# Side-chain requirements of a nanobody against a TNase-like protein

The target is a TNase-like domain-containing protein from Sphingomonadaceae.

Target sequence: MPIVPFLLALASRANPPWHCRARLVLLALAATAAPATLARVPDARVATGTVRTVTDGDTFRLTSGDRIRIAGIDAPETQAQRARCPAERRRGEAAKARLTTMIAGRSIRFTRVGRSYNRTVATVRHGGHDLATRLVESGDARWWPRGKAKPDWCQLD

Starting nanobody, numbered sequentially along the chain: QLQLVESGGGLVQPGGSLRLSCEASGFTLSTGDNGWYRQAPGKQRELVAYIFRRGRTVYADSVKGRFTISRDNAKNTVYLQMNSLRPEDTAIYYCAKLATSDDDDDKDYWGKGTPVTVSS

Computed backbone of the complex, before any changes:
């Protein structure tokens, strides 16, 4: 039975009458507990890259050639055939321009969380801040949780 | 007609130096960004050095301090000076002119590559 109890080690017990072979197992497991798990994200990789060009309000390309889609948000469409209305297209161009001002030519840190077609889906940090949060706070993007309907960019004021 | 032609590759001993050149014909290099990429056998192509249209440079961590990218706009040529070469630098080296927009007529152009082998 694997142990939970570093807590037992903190109880700082005298040895039992037998040779405490069970405690060796407990102490070994205690050494491997929770803090090490943050360093072991097996499928997500933290990396740094320089932004080459911004495609739209939630997608950009690195100098490495990688295409990055910012996880968890939606930005308004920029293309007429994809936008649901002219207001969405205008908002999309504004969001693209703002993201370009923020990150084009700059270094960003990202953690891969998946793929979408030819794009890497990632969380992105810039200037010590989560980029998705910054874009939502500025109104250039909206949170788009998995399984939820895509935001409607045409019903805004 | 539109070409990037790399030259200057070859066999070199560890610690040696090479200078790669990439000359464009049929278009102007300075209208976009330029880069050197490399691909070792069995590996994905990776960025080595990048120069933005305005001249700022970016390097892969593995080559910082050893490699220098530069551009001579009058000669329509981009260079990679490679110093203190190591066996792990062995690869085919490609130059590229990279698009800076998503316009359909602003495309990436790639050279055919020049092999570099660093071996004793």
């Amino acid at each position: 039975m694997p142990i939970v109890p570093f807590l037992l080690a903190l109880a700082s017990r005298a040895n039992p009458p037998w040779h405490c072979r069970a405690r060796l197992v407990l102490l070994a497991l205690a050494a491997t507990a929770a803090p090490a798990t943050l360093a072991r994200v097996p499928d997500a990789r933290v990396a740094t890259g320089t932004v080459r060009t911004v495609t739209d309000g939630d997608t950009f390309r690195l100098t490495s050639g990688d295409r990055i889609r910012i996880a968890g948000i939606d930005a308004p469409e920029t293309q007429a055939q994809r936008a649901r209305c002219p207001a969405e297209r205008r908002r999309g161009e504004a969001a693209k321009a703002r993201l370009t001002t923020m990150i084009a030519g700059r270094s960003i840190r990202f953690t891969r969380v998946g793929r979408s077609y030819n794009r890497t889906v990632a969380t992105v940090r810039h200037g010590g801040h989560d980029l998705a949060t910054r874009l939502v706070e500025s109104g250039d993007a909206r949170w788009w949780p998995r399984g939820k309907a895509k935001p409607d960019w045409c019903q805004l004021d | 007609q539109l070409q990037l032609v790399e030259s200057g590759g070859g066999l070199v001993q560890p610690g040696g130096s090479l200078r790669l050149s990439c000359e464009a014909s049929g278009f102007t290099l300075s209208t976009g960004d330029n880069g050197w990429y490399r691909q070792a056998p069995g590996k994905q192509r990776e960025l080595v050095a990048y120069i933005f249209r305005r001249g700022r440079t970016v390097y892969a961590d593995s080559v910082k301090g050893r490699f220098t990218i530069s551009r001579d706009n009058a000669k329509n040529t981009v260079y990679l000076q490679m110093n203190s070469l190591r066996p792990e630098d062995t690869a085919i080296y490609y130059c590229a002119k990279l698009a800076t927009s998503d316009d359909d007529d602003d495309k990436d152009y790639w050279g055919k590559g020049t092999p570099v082998t660093v071996s004793s």

All structures and binding effects described here are model predictions, and experiments might show something different.

## The CDR2 and CDR3 contacts

The first step combines F52L and R56Q in the binder's CDR2. F52 rests against target T50 and G105, while R56 hydrogen-bonds to the backbone of that glycine. The variant ranks far lower than the starting design, which remains the template for further mutation. No reliable binding arrangement emerges, possibly because leucine covers less surface than a ring and glutamine has less reach than arginine.

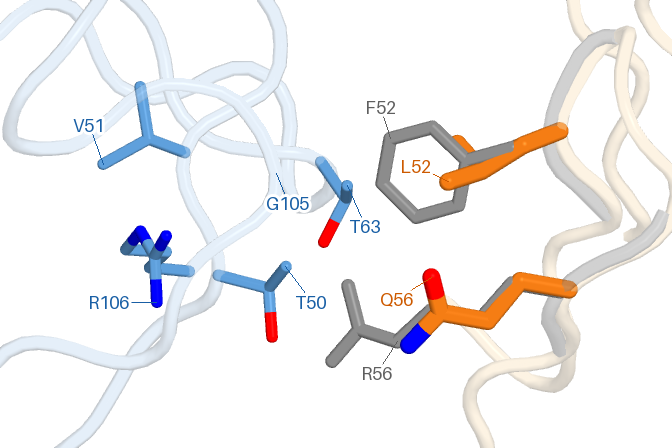
F52L and R56Q overlaid on the template's pose near target T50 and G105, with old side chains gray, new ones orange and target residues blue. The close-ups each come from a single predicted structure, whose polar contacts are dashed; the text goes by what most predictions agree on, which may be fewer bonds.

In CDR3, the next step makes L98P and K107T. L98 lies against target R52, whereas K107 has no stable partner on the target. This design ranks higher and becomes the template. P98 keeps the contact with R52, T107 stays uninvolved, and binder framework residue L47 gains a contact with target S64. Proline may restrain the loop in a useful shape, although the two mutations cannot be assessed separately.

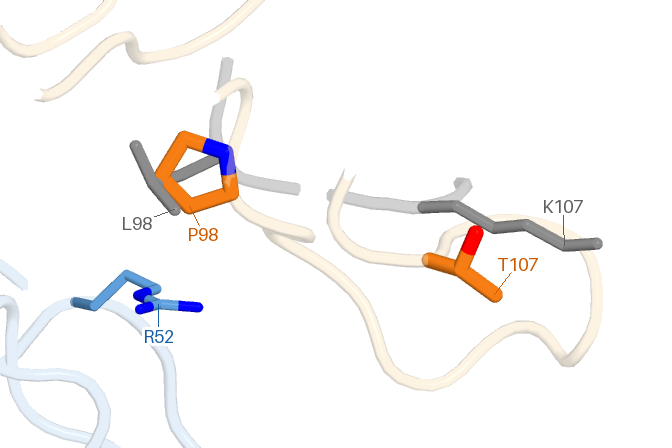
L98P and K107T, shown with target R52.

P98R and D102S then replace the proline beside target R52 and an aspartate that, in this template, touches target T55 and forms a salt bridge with K96. The result ranks much lower, and its position on the target is uncertain. Placing one arginine beside another while removing an acid plausibly suits this positively charged patch poorly.

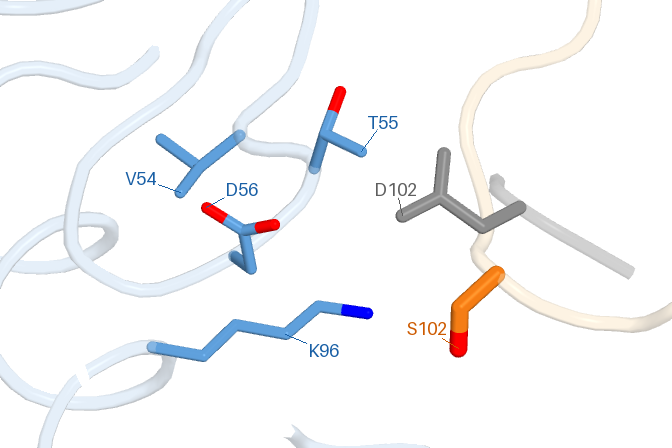
D102S superimposed on the template's pose beside target T55 and K96.

D33E, in CDR1, is paired with T100Q, in CDR3. D33 only grazes target R52, and the backbone of T100 hydrogen-bonds to target T53. Together they rank far below the template, without a dependable docking geometry. Both side chains grow longer and might crowd the close approach that a backbone hydrogen bond requires.

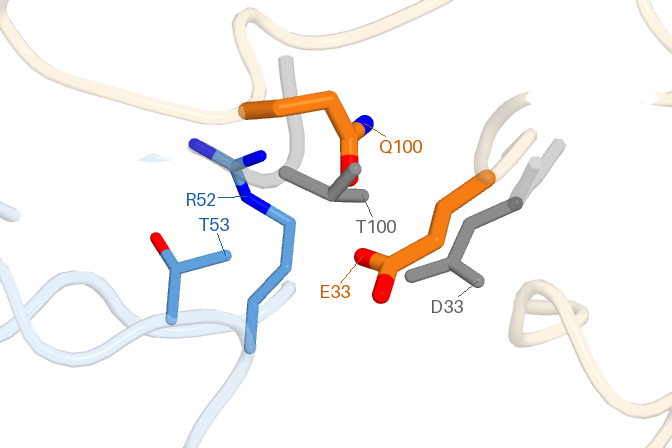
T100Q and D33E, with target R52 and T53.

## Binder position 52 and its CDR2 neighbours

The following step joins F52Y to D102S. The template's F52 contacts target T50, T63 and G105, and D102 meets target T55 and K96. The pair ranks far lower and yields no convincing complex. Tyrosine's hydroxyl may be hard to accommodate, but D102S, shared with an earlier low-ranking variant, could equally be responsible.

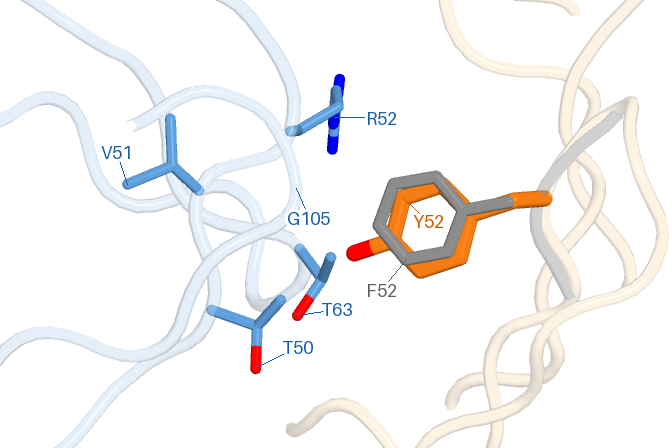
F52Y overlaid on the template's pose among target T50, T63 and G105.

F52W enlarges the same ring, while D108Y replaces the binder aspartate that forms salt bridges with target R52 and R61. This combination also ranks much lower, leaving the new contacts undefined. The indole may be too bulky, and a neutral tyrosine cannot offset the charge of two arginines.

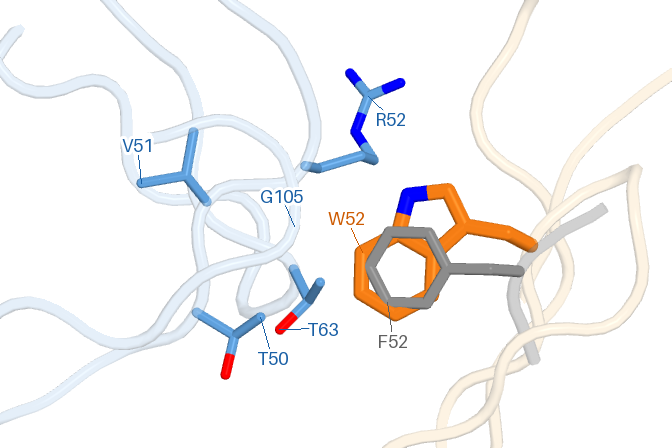
F52W, with target T50, R52, T63 and G105.

With F52D and T100I, an acid replaces the ring against target T50, T63 and G105, and isoleucine replaces the threonine whose backbone bonds to target T53. The design falls far down the ranking and cannot be placed reliably. Burying a carboxylate where a nonpolar ring sat is probably costly, though losing the threonine hydroxyl may matter too.

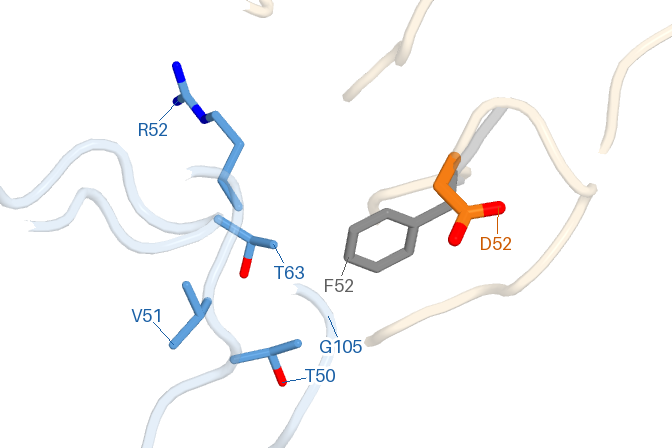
F52D set on the template's pose near target T50, T63 and G105.

R53K and R56K exchange two CDR2 arginines for lysines. Binder R53 makes no persistent target contact, and R56 bonds to the backbone of target G105. The variant ranks higher, so both lysines join P98 and T107 in the template. K56 preserves the hydrogen bond, and K53 still lacks a steady partner. Lysine retains a positive charge and a donor group on a long chain, which may explain its tolerance, but the unchanged contacts do not account for the gain.

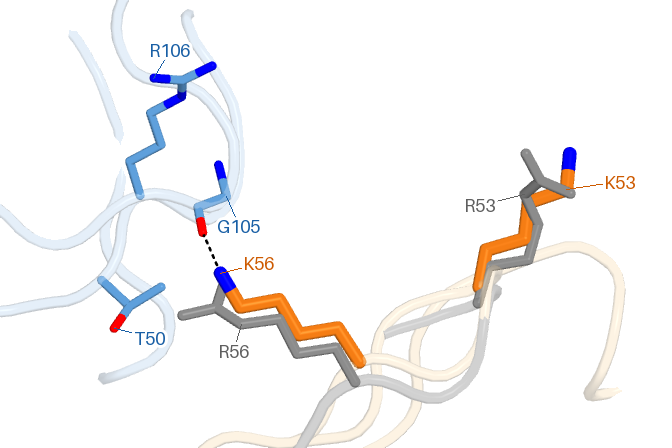
R56K and R53K, with target T50, G105 and R106.

D33S and F52R next alter the binder's marginal contact with target R52 and its ring contact with target T50, T63 and G105. A far lower rank follows, with no well-defined binding mode. Removing an acid and adding a base near target R52 could create repulsion, besides sacrificing the ring's packing.

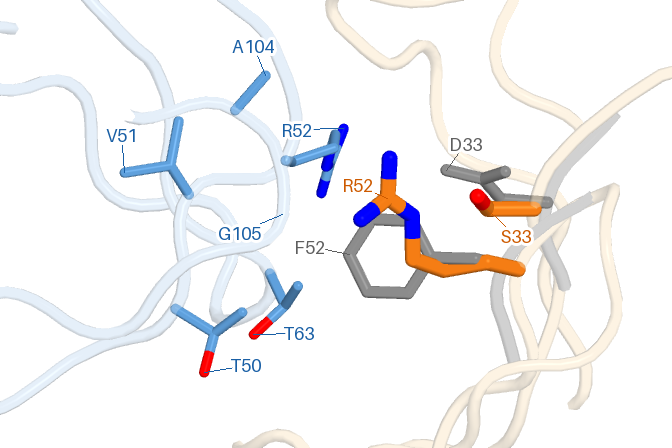
F52R and D33S superimposed on the template's pose around target T50, R52, T63 and G105.

## CDR3 beside the target strand

A99Y and T107R introduce larger side chains into CDR3. A99 hydrogen-bonds through its backbone to target R52, while T107 has no lasting target contact. The variant ranks much lower than the template, and its docking is unresolved. Tyrosine may obstruct the loop's approach, or the added arginine may be unfavorable near target R52 and R61.

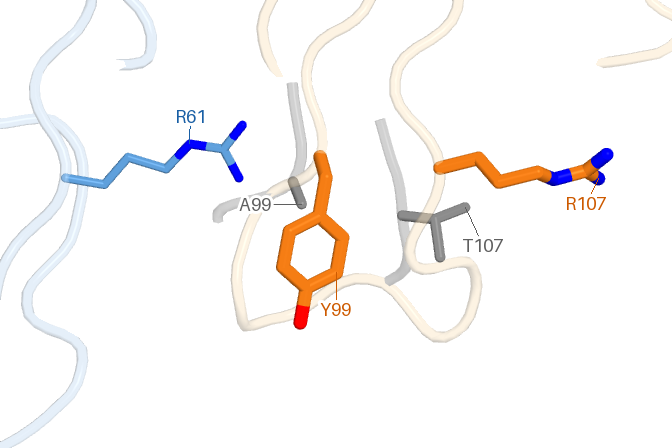
A99Y and T107R, shown with target R61.

## The patch around target T50 and T63

Y50N and F52E remove two binder rings: Y50 leans on target T63, and F52 spans target T50, T63 and G105. Their replacement ranks far lower and gives no trustworthy arrangement. Flat aromatic faces probably cover threonine methyl groups and exposed glycine backbone better than these polar side chains can.

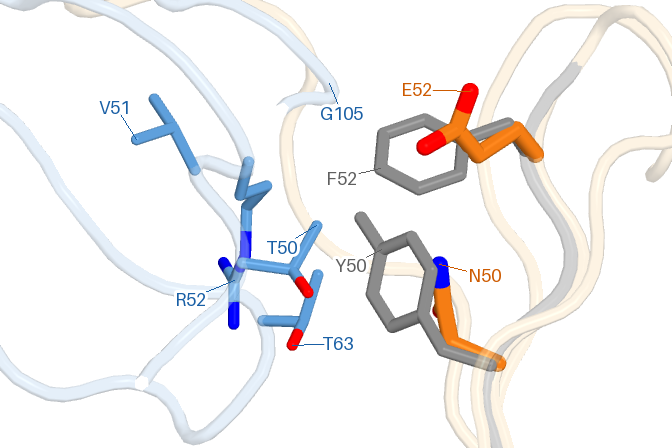
F52E and Y50N overlaid on the template's pose near target T50, T63 and G105.

In the next step, F52S shrinks the side chain on that patch, and V58T adds a hydroxyl where binder V58 touches target T50. Again the design ranks far lower, with no settled position. Threonine roughly preserves valine's shape, but both mutations reduce nonpolar surface, a likely cause of the decline.

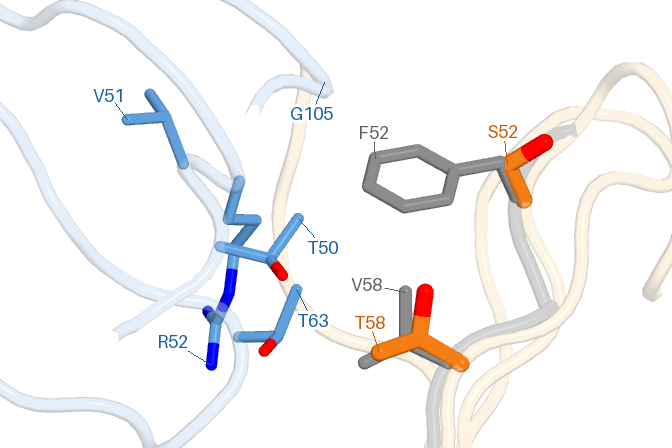
F52S and V58T placed on the template's pose beside target T50, T63 and G105.

V58S and D108E change the valine against target T50 and the aspartate paired with target R52 and R61. Although charge is conserved, the variant ranks much lower, and its contacts cannot be assigned. Serine may leave the threonine poorly covered, or glutamate's extra methylene may misalign the salt bridges.

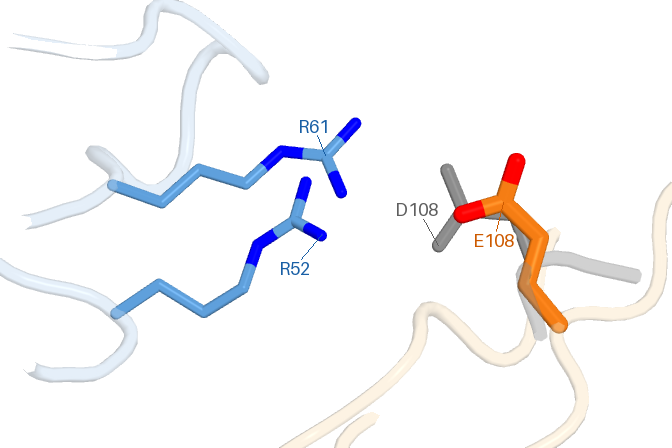
D108E overlaid on the template's pose with target R52 and R61.

Y50H is then combined with V58S, at binder positions touching target T63 and T50, respectively. This pair ranks far beneath the template and lacks a credible bound structure. Both replacements are smaller and more polar, suggesting lost packing, although V58S is never tested alone.

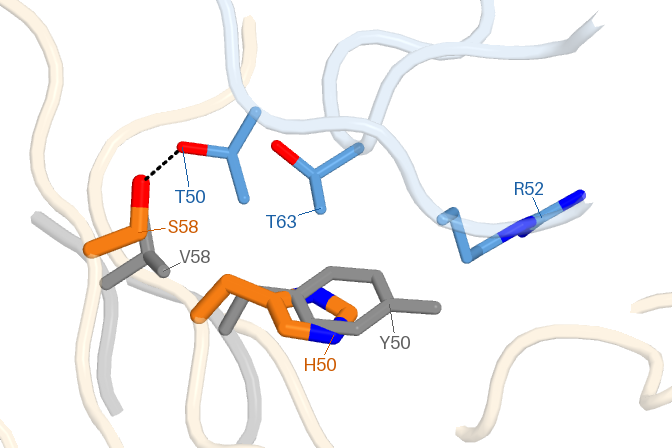
Y50H and V58S, with target T50, R52 and T63.

## CDR3 along target R52 to T55

A99E and D102N relocate a negative charge within CDR3. In the current template, A99 bonds through its backbone to target R52, and D102 rests on target T55. The variant ranks lower, though it still docks in a defined way. E99 keeps the backbone bond and binder T100 gains contact with target R52, but N102 has no steady partner. The loss at T55, perhaps with weaker predicted attraction to target K96, may outweigh the new contact.

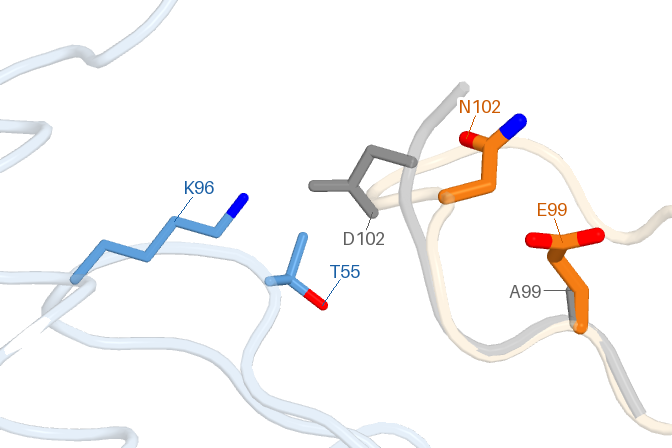
D102N and A99E, with target T55 and K96.

P98L and A99P shift the proline by one position, changing the binder residues that meet target R52 through packing and a backbone hydrogen bond, respectively. The design ranks far lower, with no reliable placement. Since the starting design accommodates leucine at 98, suspicion falls on P99, which has no amide hydrogen and restricts the backbone, but this step does not isolate it.

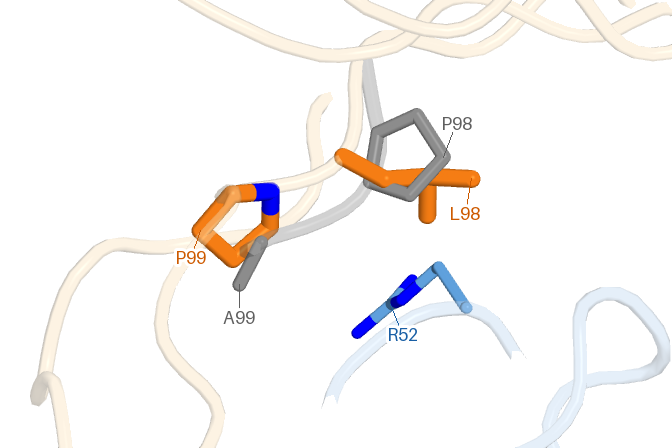
A99P and P98L, shown with target R52.

## What the target asks of a binder

The best design carries R53K, R56K, L98P and K107T. It ranks far higher than the starting nanobody, and its interface is predicted with moderate confidence.

Final sequence: QLQLVESGGGLVQPGGSLRLSCEASGFTLSTGDNGWYRQAPGKQRELVAYIFKRGKTVYADSVKGRFTISRDNAKNTVYLQMNSLRPEDTAIYYCAKPATSDDDDDTDYWGKGTPVTVSS

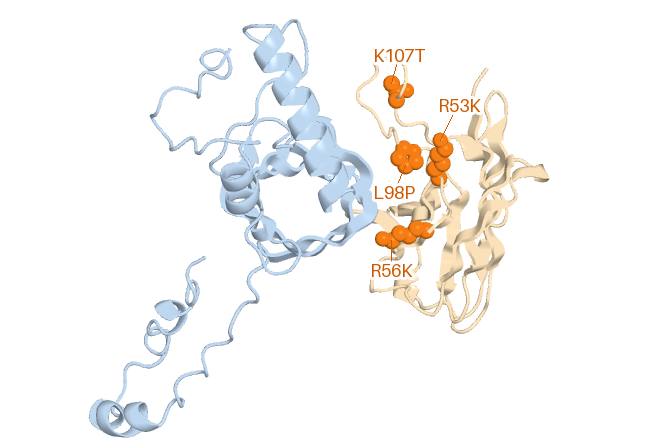
The final complex, with the target pale blue, the binder pale orange and side chains that differ from the start as orange spheres.

Because every step changes two residues, preferences at single positions remain inferences. Around target T50, T63 and G105, the predictions favor aromatic and nonpolar cover from binder Y50, F52 and V58, with a long donor such as K56 reaching the glycine's backbone. The binder's framework also takes part, through positions never varied: Y37 bonds to the backbone of target T63, and L47 touches target T63 and S64.

Along target R52 to T55, the predictions favor a CDR3 with proline at 98, compact A99 and T100 supplying backbone hydrogen bonds, and aspartate at 102. Another short acid, binder D108, pairs with target R52 and R61.

The predictions argue against replacing binder F52, even with another aromatic, and against smaller or more polar residues at 50 and 58. They likewise disfavor bulk at 99 or 100, proline at 99, added arginines in CDR3, and replacing D102 or D108. The favored mutations leave the existing packing, hydrogen bonds and D108 salt bridges largely in place.